Engineer: The target is ultraviolet light resistance protein A from Pseudomonas: MNVKILGRLCASGKVIPCYTFKIPAGFPNPAADHIEQDFSFDRLMDLRAPHIYVAKIDGDSMEGAKIFHDSLVVVDRSRKPSSGSIVIAALNNEPLCKILILQGDHVVLKSANPAYPPRHVLEGEELSIWGVVRHGVTSFE

The starting design is a minibinder of 84 residues: SLSDFVDPGQYSKEIIEIFERGEKAYNELKEKYKKSGDKAGFARELQAAFQKARDEVKEKTGNEDAYKDVQMMQAQYKQEFLDQ

Predicted starting complex, target first:
């Protein structure tokens, strides 16, 4: 699997009216039920932080996490990874995108695709977590 | 480019100069190995150049984030060459 860092995300700043973001509410006031909020991808994805980067995913090992070939992922470099985080990392200086599993002193890099076995990080290997994946963007064309 | 991996002004001038030397080394190695396509030779020399950059970051600054950035730079440059 290839991961290409595309760079730091530049925020557009444009706000788009959103008429489809209604929170279901079990209250009876029809006039209050119509909620209209301005929408910004910058706010939805927290893209204005100085530590947000975009990477392109090449390959199919993360399809179970809805990250497909040619997907873009939004990566937060300030977020501390936890067990279950999807991470962008270098293992022995090879880039990867995997699920980080922490089991005491053991680290496992798991794919979201049963065709790919878990990768156990062995003693003496060098793993560097570069950032935590927050969002994915997949184009259907 | 170096701006793909780091914010402008994220690091001191000393750290940025270390990164720039690493980028220069990559560009020279890319040209050196372009015709032959010798991936193992490229990877070996890239590892040596970036080990030097990591050592400089550690010895001169102690900046753990910069150390991680040098590691990812190496990984990305290796992949960029292999994809050609």
């Amino acid at each position: 699997m290839n991961v290409k860092i595309l760079g730091r995300l530049c925020a557009s700043g444009k706000v788009i009216p959103c008429y489809t973001f209604k929170i279901p509410a079990g209250f009876p006031n029809p006039a209050a039920d119509h909620i209209e909020q301005d929408f910004s991808f910058d706010r939805l994805m927290d893209l204005r932080a100085p530590h947000i980067y975009v990477a392109k995913i090449d390959g199919d090992s993360m399809e179970g996490a809805k990250i497909f070939h040619d997907s873009l992922v939004v990566v937060d470099r300030s977020r501390k990874p936890s067990s279950g985080s999807i991470v962008i990392a270098a293992l022995n200086n090879e880039p990867l995108c995997k699920i980080l599993i922490l089991q005491g002193d053991h680290v496992v890099l798991k794919s979201a695709n049963p065709a790919y076995p878990p990768r156990h990080v062995l003693e003496g290997e060098e793993l560097s977590i570069w950032g935590v994946v927050r969002h994915g963007v997949t184009s259907f064309e | 480019s170096l701006s793909d991996f780091v914010d402008p002004g994220q690091y001191s001038k000393e750290i940025i100069e270390i990164f720039e030397r690493g980028e220069k080394a990559y560009n020279e190695l890319k040209e050196k190995y372009k015709k032959s396509g010798d991936k193992a030779g490229f990877a070996r020399e890239l590892q040596a150049a970036f080990q030097k950059a990591r050592d400089e970051v550690k010895e001169k600054t102690g900046n753990e984030d910069a150390y991680k950035d040098v590691q990812m730079m190496q990984a990305q440059y290796k992949q960029e060459f292999l994809d050609q």

Where do they meet?

Analyst: The structures and binding effects here all come from computation, and only experiments could confirm them. The site is mostly strands, with a hydrophobic patch at target I5, A89, A90 and W130, bordered by polar residues including R77, N93, E94 and E126. The binder lays helix 3 across it, while its N-terminal loop reaches target I5, R8 and R77.

Engineer: Take the best design so far as the baseline at each step. What does S3→G do?

Analyst: Predicted affinity is essentially unchanged. Neither serine nor glycine makes a lasting target contact at this position in the binder's loop, and the starting design remains the baseline.

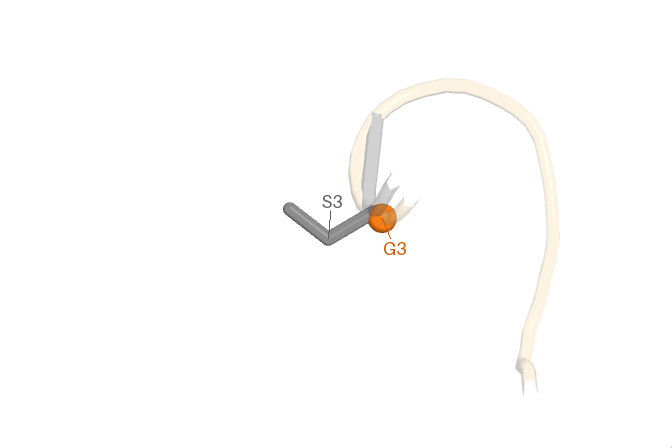
S3→G, with the old side chain gray and the new residue orange; target residues, otherwise blue, are too distant to appear. Only one of the repeated predictions is pictured each time, with dashes for its possible hydrogen bonds; the description keeps to bonds found in a majority of the models.

Engineer: What about F5→I + Q79→M?

Analyst: The pair is predicted to improve binding. In the loop, binder I5 keeps the backbone hydrogen bond to target R77 and rests against W130, whereas the phenylalanine lay against target I5. On helix 3, Q79 reached only target N2, while M79 extends along N2, V3 and K4. Better nonpolar packing could explain the gain, though neither edit can take the credit yet. Both enter the baseline.

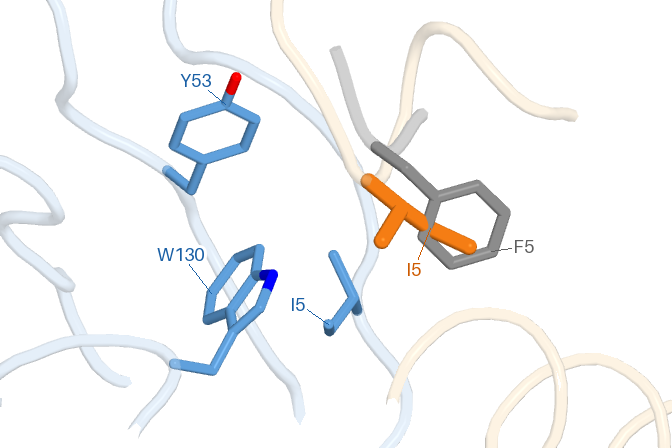
Binder F5→I beside target I5, Y53 and W130.

Engineer: And V6→D + Q47→R?

Analyst: That comes out behind in the prediction. Loop residue V6 grazed target Y53 and R77, and Q47 on helix 2 grazed target N93, but neither replacement holds a contact. The binder shifts, gaining a salt bridge from its R54 to target E126 while its I5 loses target R77 and W130. The loosened loop may outweigh the gains.

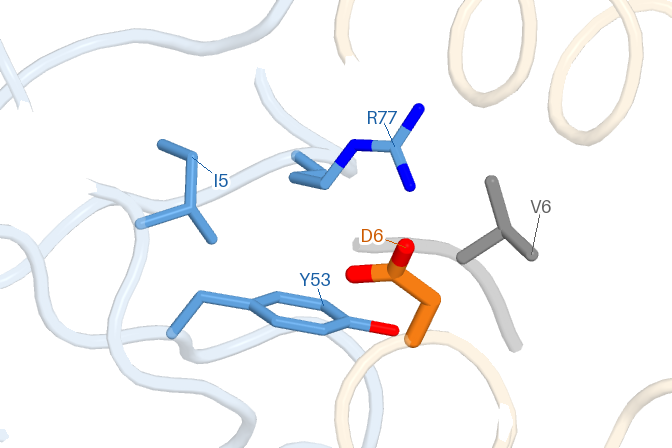
V6→D with target I5, Y53 and R77.

Engineer: How does V6→M fare?

Analyst: Predicted affinity is higher, so M6 joins the baseline. Like valine, methionine only brushes target Y53 and R77, so the contacts do not explain the improvement.

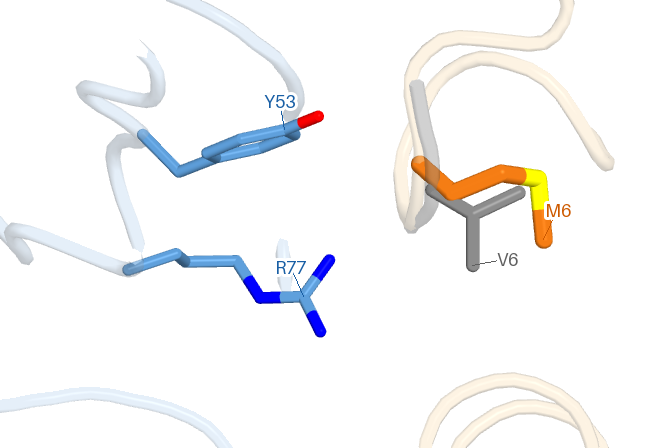
V6→M near target Y53 and R77.

Engineer: What happens with the reversal M79→Q?

Analyst: It is expected to reduce affinity. Glutamine retains target N2 but gives up V3 and K4, and binder D83 loses its hydrogen bond to target N2. This step isolates position 79, and suggests that methionine's flexible, nonpolar chain fits along that strand better than an amide does. M79 stays.

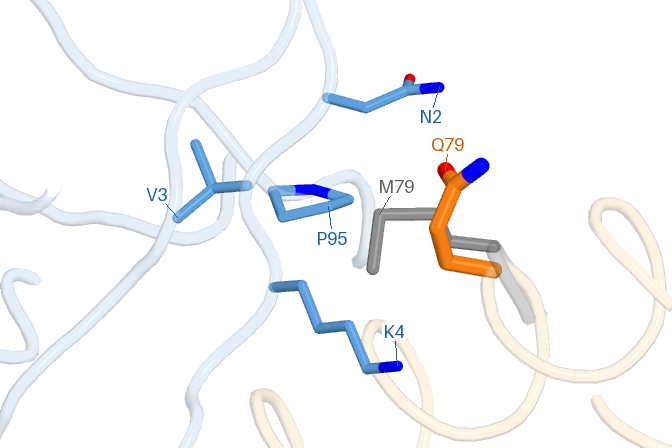
M79→Q alongside target N2, V3, K4 and P95.

Engineer: And reversing both, I5→F + M79→Q?

Analyst: This is predicted to destabilize the complex. Binder F5 trades target W130 for target I5. Q79 now meets target M1 and P95 and hydrogen bonds to the V3 backbone, replacing methionine's contacts along the strand. That bond apparently does not compensate, although the separate effect of position 5 remains unclear.

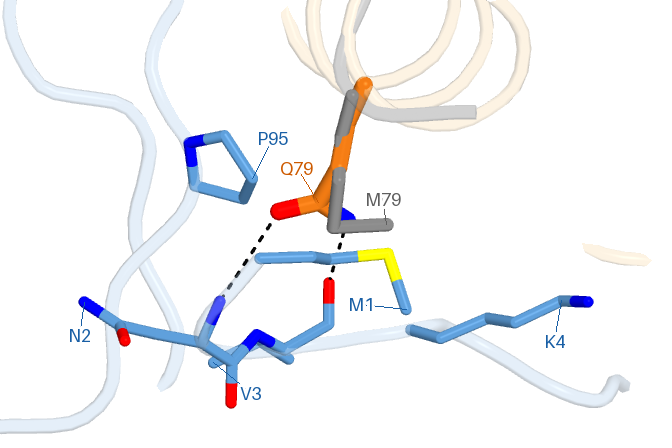
M79→Q with target M1, N2, V3, K4 and P95.

Engineer: What does D69→W + M79→D do on helix 3?

Analyst: Predicted affinity is lower. Binder D69 formed a salt bridge with target R77, whereas tryptophan spreads over target I5, Y53, R77 and W130. D79 touches only target M1. The binder also moves, and its I5 loses the backbone bond to target R77. The added aromatic surface seems not to repay these losses.

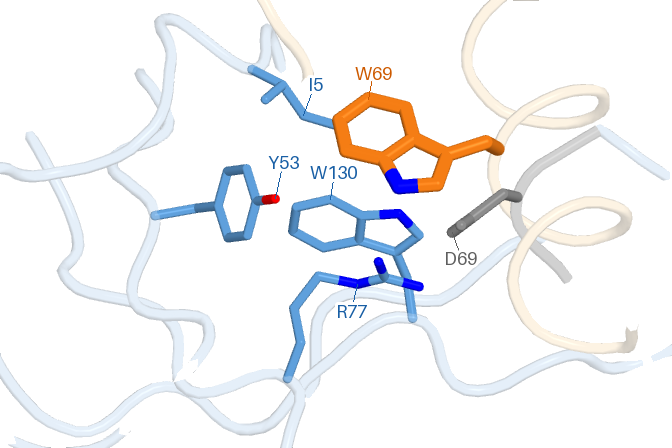
D69→W among target I5, Y53, R77 and W130.

Engineer: How about M72→Q + Q76→R?

Analyst: It comes out far behind in the prediction. In the baseline, M72 on helix 3 sits in the hydrophobic patch, and Q76 hydrogen bonds to the backbone of target V3 and I5. The variant cannot be placed reliably, so its contacts are unknown. Putting a polar group in the patch and replacing the backbone-binding amide could each be costly.

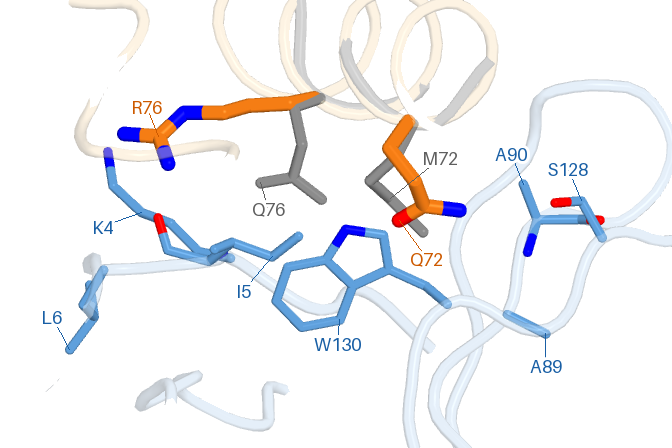
M72→Q + Q76→R overlaid on the earlier design's pose, with target K4, I5, L6, A89, A90, S128 and W130.

Engineer: What about M6→F + Q76→K?

Analyst: These edits are predicted to impair binding severely. F6 skims target Y53 and R77 as methionine did. K76 still touches target I5 but loses the backbone bonds. Glutamine can both donate and accept hydrogen bonds at a strand edge, while lysine's side chain only donates, which may explain part of the drop.

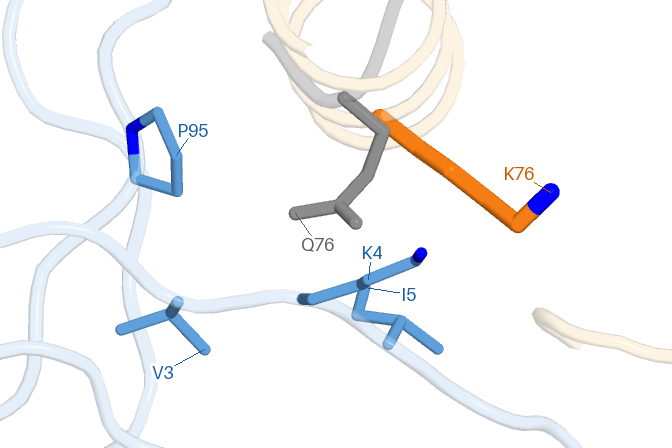
Q76→K facing target V3, K4, I5 and P95.

Engineer: And A75→F + Q76→A?

Analyst: Predicted affinity is much lower. The small A75 on helix 3 fitted against target N93, E94 and P95, whereas phenylalanine reaches V3, I5 and P95. A76 makes no lasting contact, and binder M72 loses target A89. The ring apparently cannot substitute for glutamine's bonds, and its bulk may add a cost.

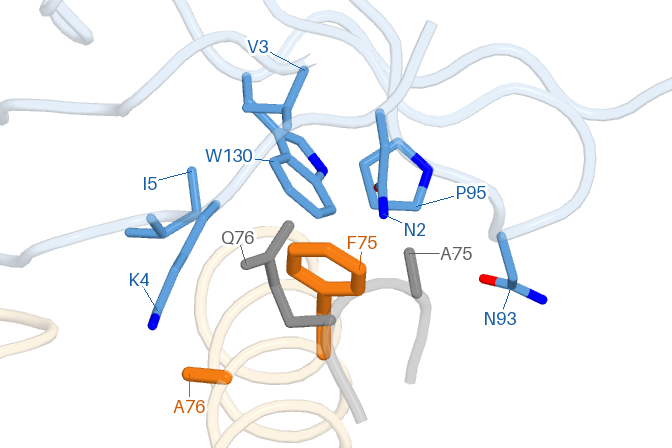
A75→F + Q76→A with target residues including V3, I5, N93 and P95.

Engineer: What comes of F19→L + V70→A?

Analyst: Together they are predicted to stabilize the complex, and both enter the baseline. Neither position, on helices 1 and 3 respectively, holds a target contact before or after. Elsewhere, binder R54 gains a salt bridge with target E126, and binder Q71 exchanges its hydrogen bond to E126 for one to the target N92 backbone, also meeting A90. Smaller side chains may let the helices settle differently.

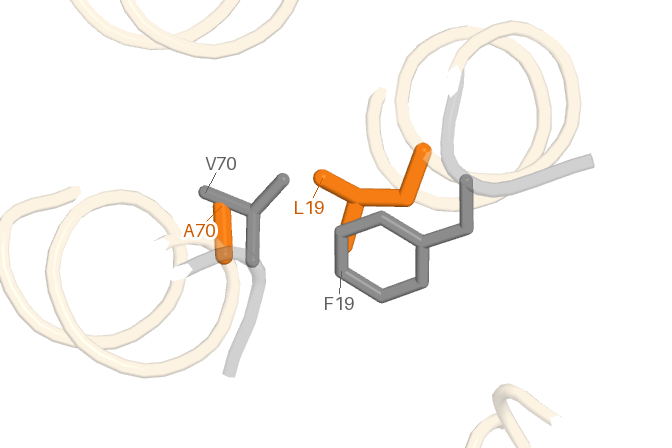
F19→L + V70→A, with no target residue near enough to draw.

Engineer: How does D4→V + K78→S compare?

Analyst: It is expected to reduce affinity. Loop position 4 moves from target G7 to target I5, and serine on helix 3 cannot maintain K78's salt bridge with target E94. The bridge from binder R54 also goes, so lost charge pairing is a plausible cause.

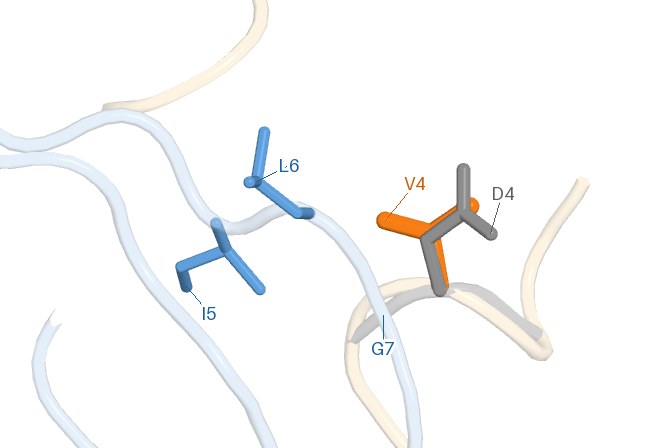
D4→V beside target I5, L6 and G7.

Engineer: What about S3→G + M6→F in the loop?

Analyst: The pair comes out far behind in the prediction. Before and after, position 3 only brushes target Y53, and position 6 target Y53 and R77. Farther away, binder R54 loses its bridge and binder Q71 loses target A90 and N92. The local contacts do not explain so large an effect.

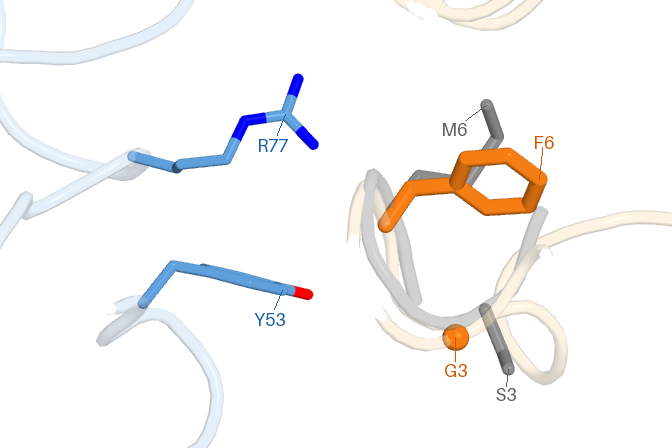
S3→G + M6→F near target Y53 and R77.

Engineer: And Y67→R + Q76→V?

Analyst: That is predicted to destabilize the complex greatly. R67 on helix 3 forms a salt bridge with target E126, which tyrosine hardly reached, but binder R54 loses its own. V76 touches target I5 yet has no side-chain group to bond with the backbone. Every replacement of Q76 so far accompanies a large drop, though always with another edit present.

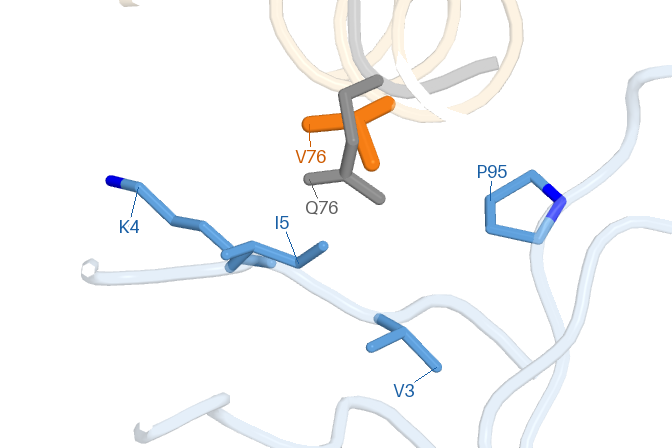
Q76→V facing target V3, K4, I5 and P95.

Engineer: What does M6→F + G22→A give?

Analyst: Much lower predicted affinity. F6 remains in glancing contact with target Y53 and R77, and position 22 on helix 1 holds no target contact in either form. Binder R54 again loses target E126, and binder Q71 loses target A90 and N92, suggesting an indirect effect on how the helices sit.

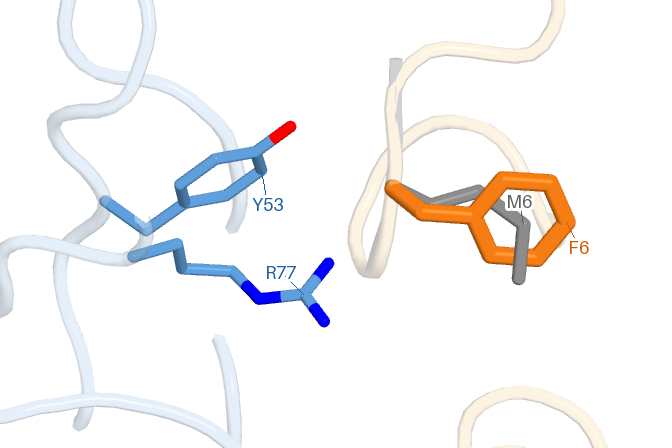
M6→F beside target Y53 and R77.

Engineer: How about S3→G + G22→A?

Analyst: This combination is predicted to impair binding. G3 gives up serine's faint touch on target Y53, A22 stays off the target, and the same binder R54 and Q71 contacts disappear. The drop is smaller than when either edit accompanies F6, which suggests the phenylalanine contributes in those steps.

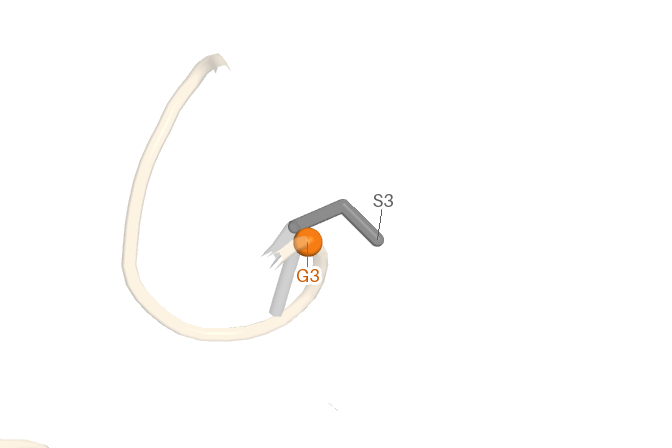
S3→G, with no target residue within drawing range.

Engineer: And S3→G alone, on the present baseline?

Analyst: It comes out behind in the prediction, although it was neutral in the starting design. The light contact with target Y53 goes, along with binder R54's bridge and Q71's bond to target N92. The starting design lacked these interactions, so glycine's flexibility may cost something only once they are present.

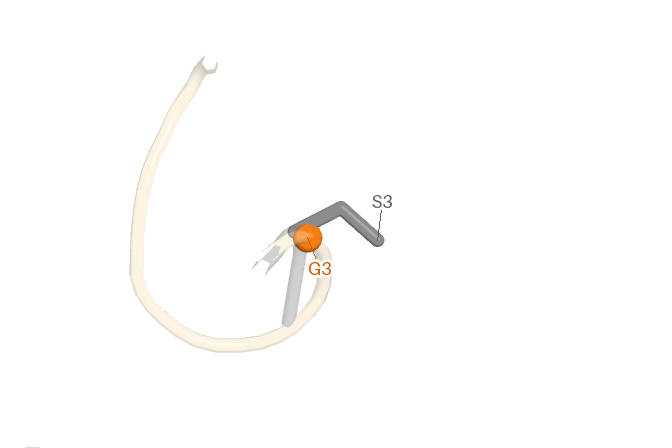
S3→G as a single edit, with no target residue close enough to show.

Engineer: What happens with D7→E + Y67→R?

Analyst: Predicted affinity is lower. Loop residue D7 formed a salt bridge with target R8. The longer E7 still touches R8 but loses that bridge and hydrogen bonds to target H51. Binder R67 again takes target E126 at R54's expense, and binder Q71 loses its bonds to the target N92 and N93 backbone. The new contacts seem a poor exchange for the old.

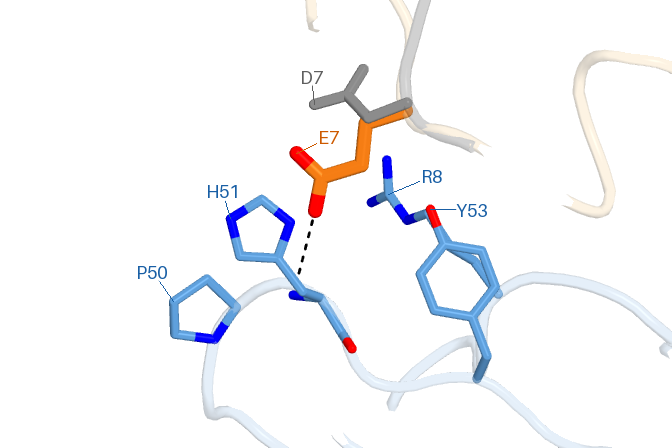
D7→E with target R8, P50, H51 and Y53.

Engineer: And M6→F by itself?

Analyst: It is expected to reduce affinity, so M6 stays. Both side chains only graze target Y53 and R77, yet binder R54's bridge and Q71's contacts with target A90 and N92 are lost. A rigid ring may seat the loop differently from flexible methionine, but the local contacts do not show why.

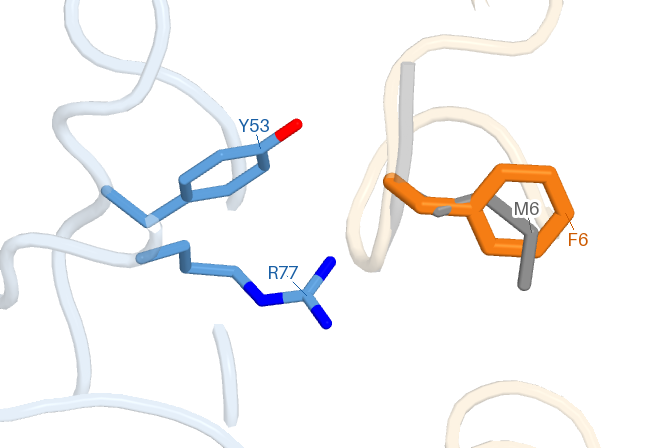
M6→F as a single edit, near target Y53 and R77.

Engineer: Which design is best overall?

Analyst: The one carrying F5→I + V6→M + F19→L + V70→A + Q79→M. Its predicted affinity is far higher than the starting design's, and its interface is modelled with confidence.

Its sequence is: SLSDIMDPGQYSKEIIEILERGEKAYNELKEKYKKSGDKAGFARELQAAFQKARDEVKEKTGNEDAYKDAQMMQAQYKMEFLDQ

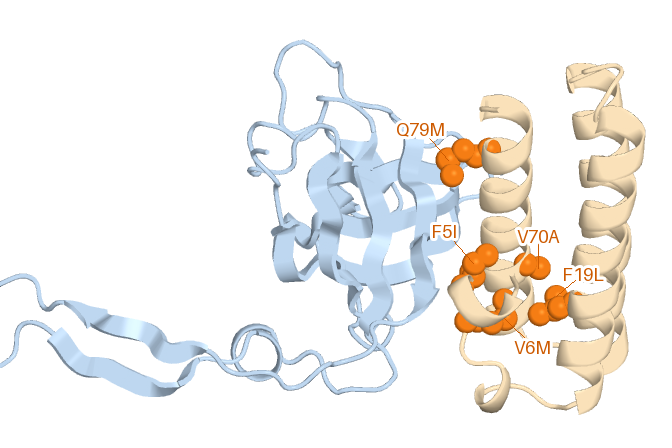
The final complex, with the target pale blue, the binder pale orange and side chains that differ from the start as orange spheres.

Engineer: What does this target want from a binder?

Analyst: The predictions favor a helix that sets nonpolar M72 into the patch at target I5, A89, A90 and W130, and offers the amide of Q76 to the backbone of target V3 and I5. Around these, binder M79 follows target V3 and K4, small A75 fits by target P95, and binder Q71 bonds to target N92, N93 and S128. At the rim, binder D7, R54, D69 and K78 pair with the opposite charges of target R8, E126, R77 and E94, respectively.

In the binder's loop, they favor serine over glycine at 3 and methionine over valine or phenylalanine at 6, with isoleucine at 5 lying against target W130. Away from the interface, binder L19 and A70 are favored as a pair. Only positions 3, 6 and 79 have single edits behind them, so the other preferences are less certain. The predictions argue most strongly against replacing Q76, and also against polar residues at 72 or 79 and against giving up an existing salt bridge for a new contact.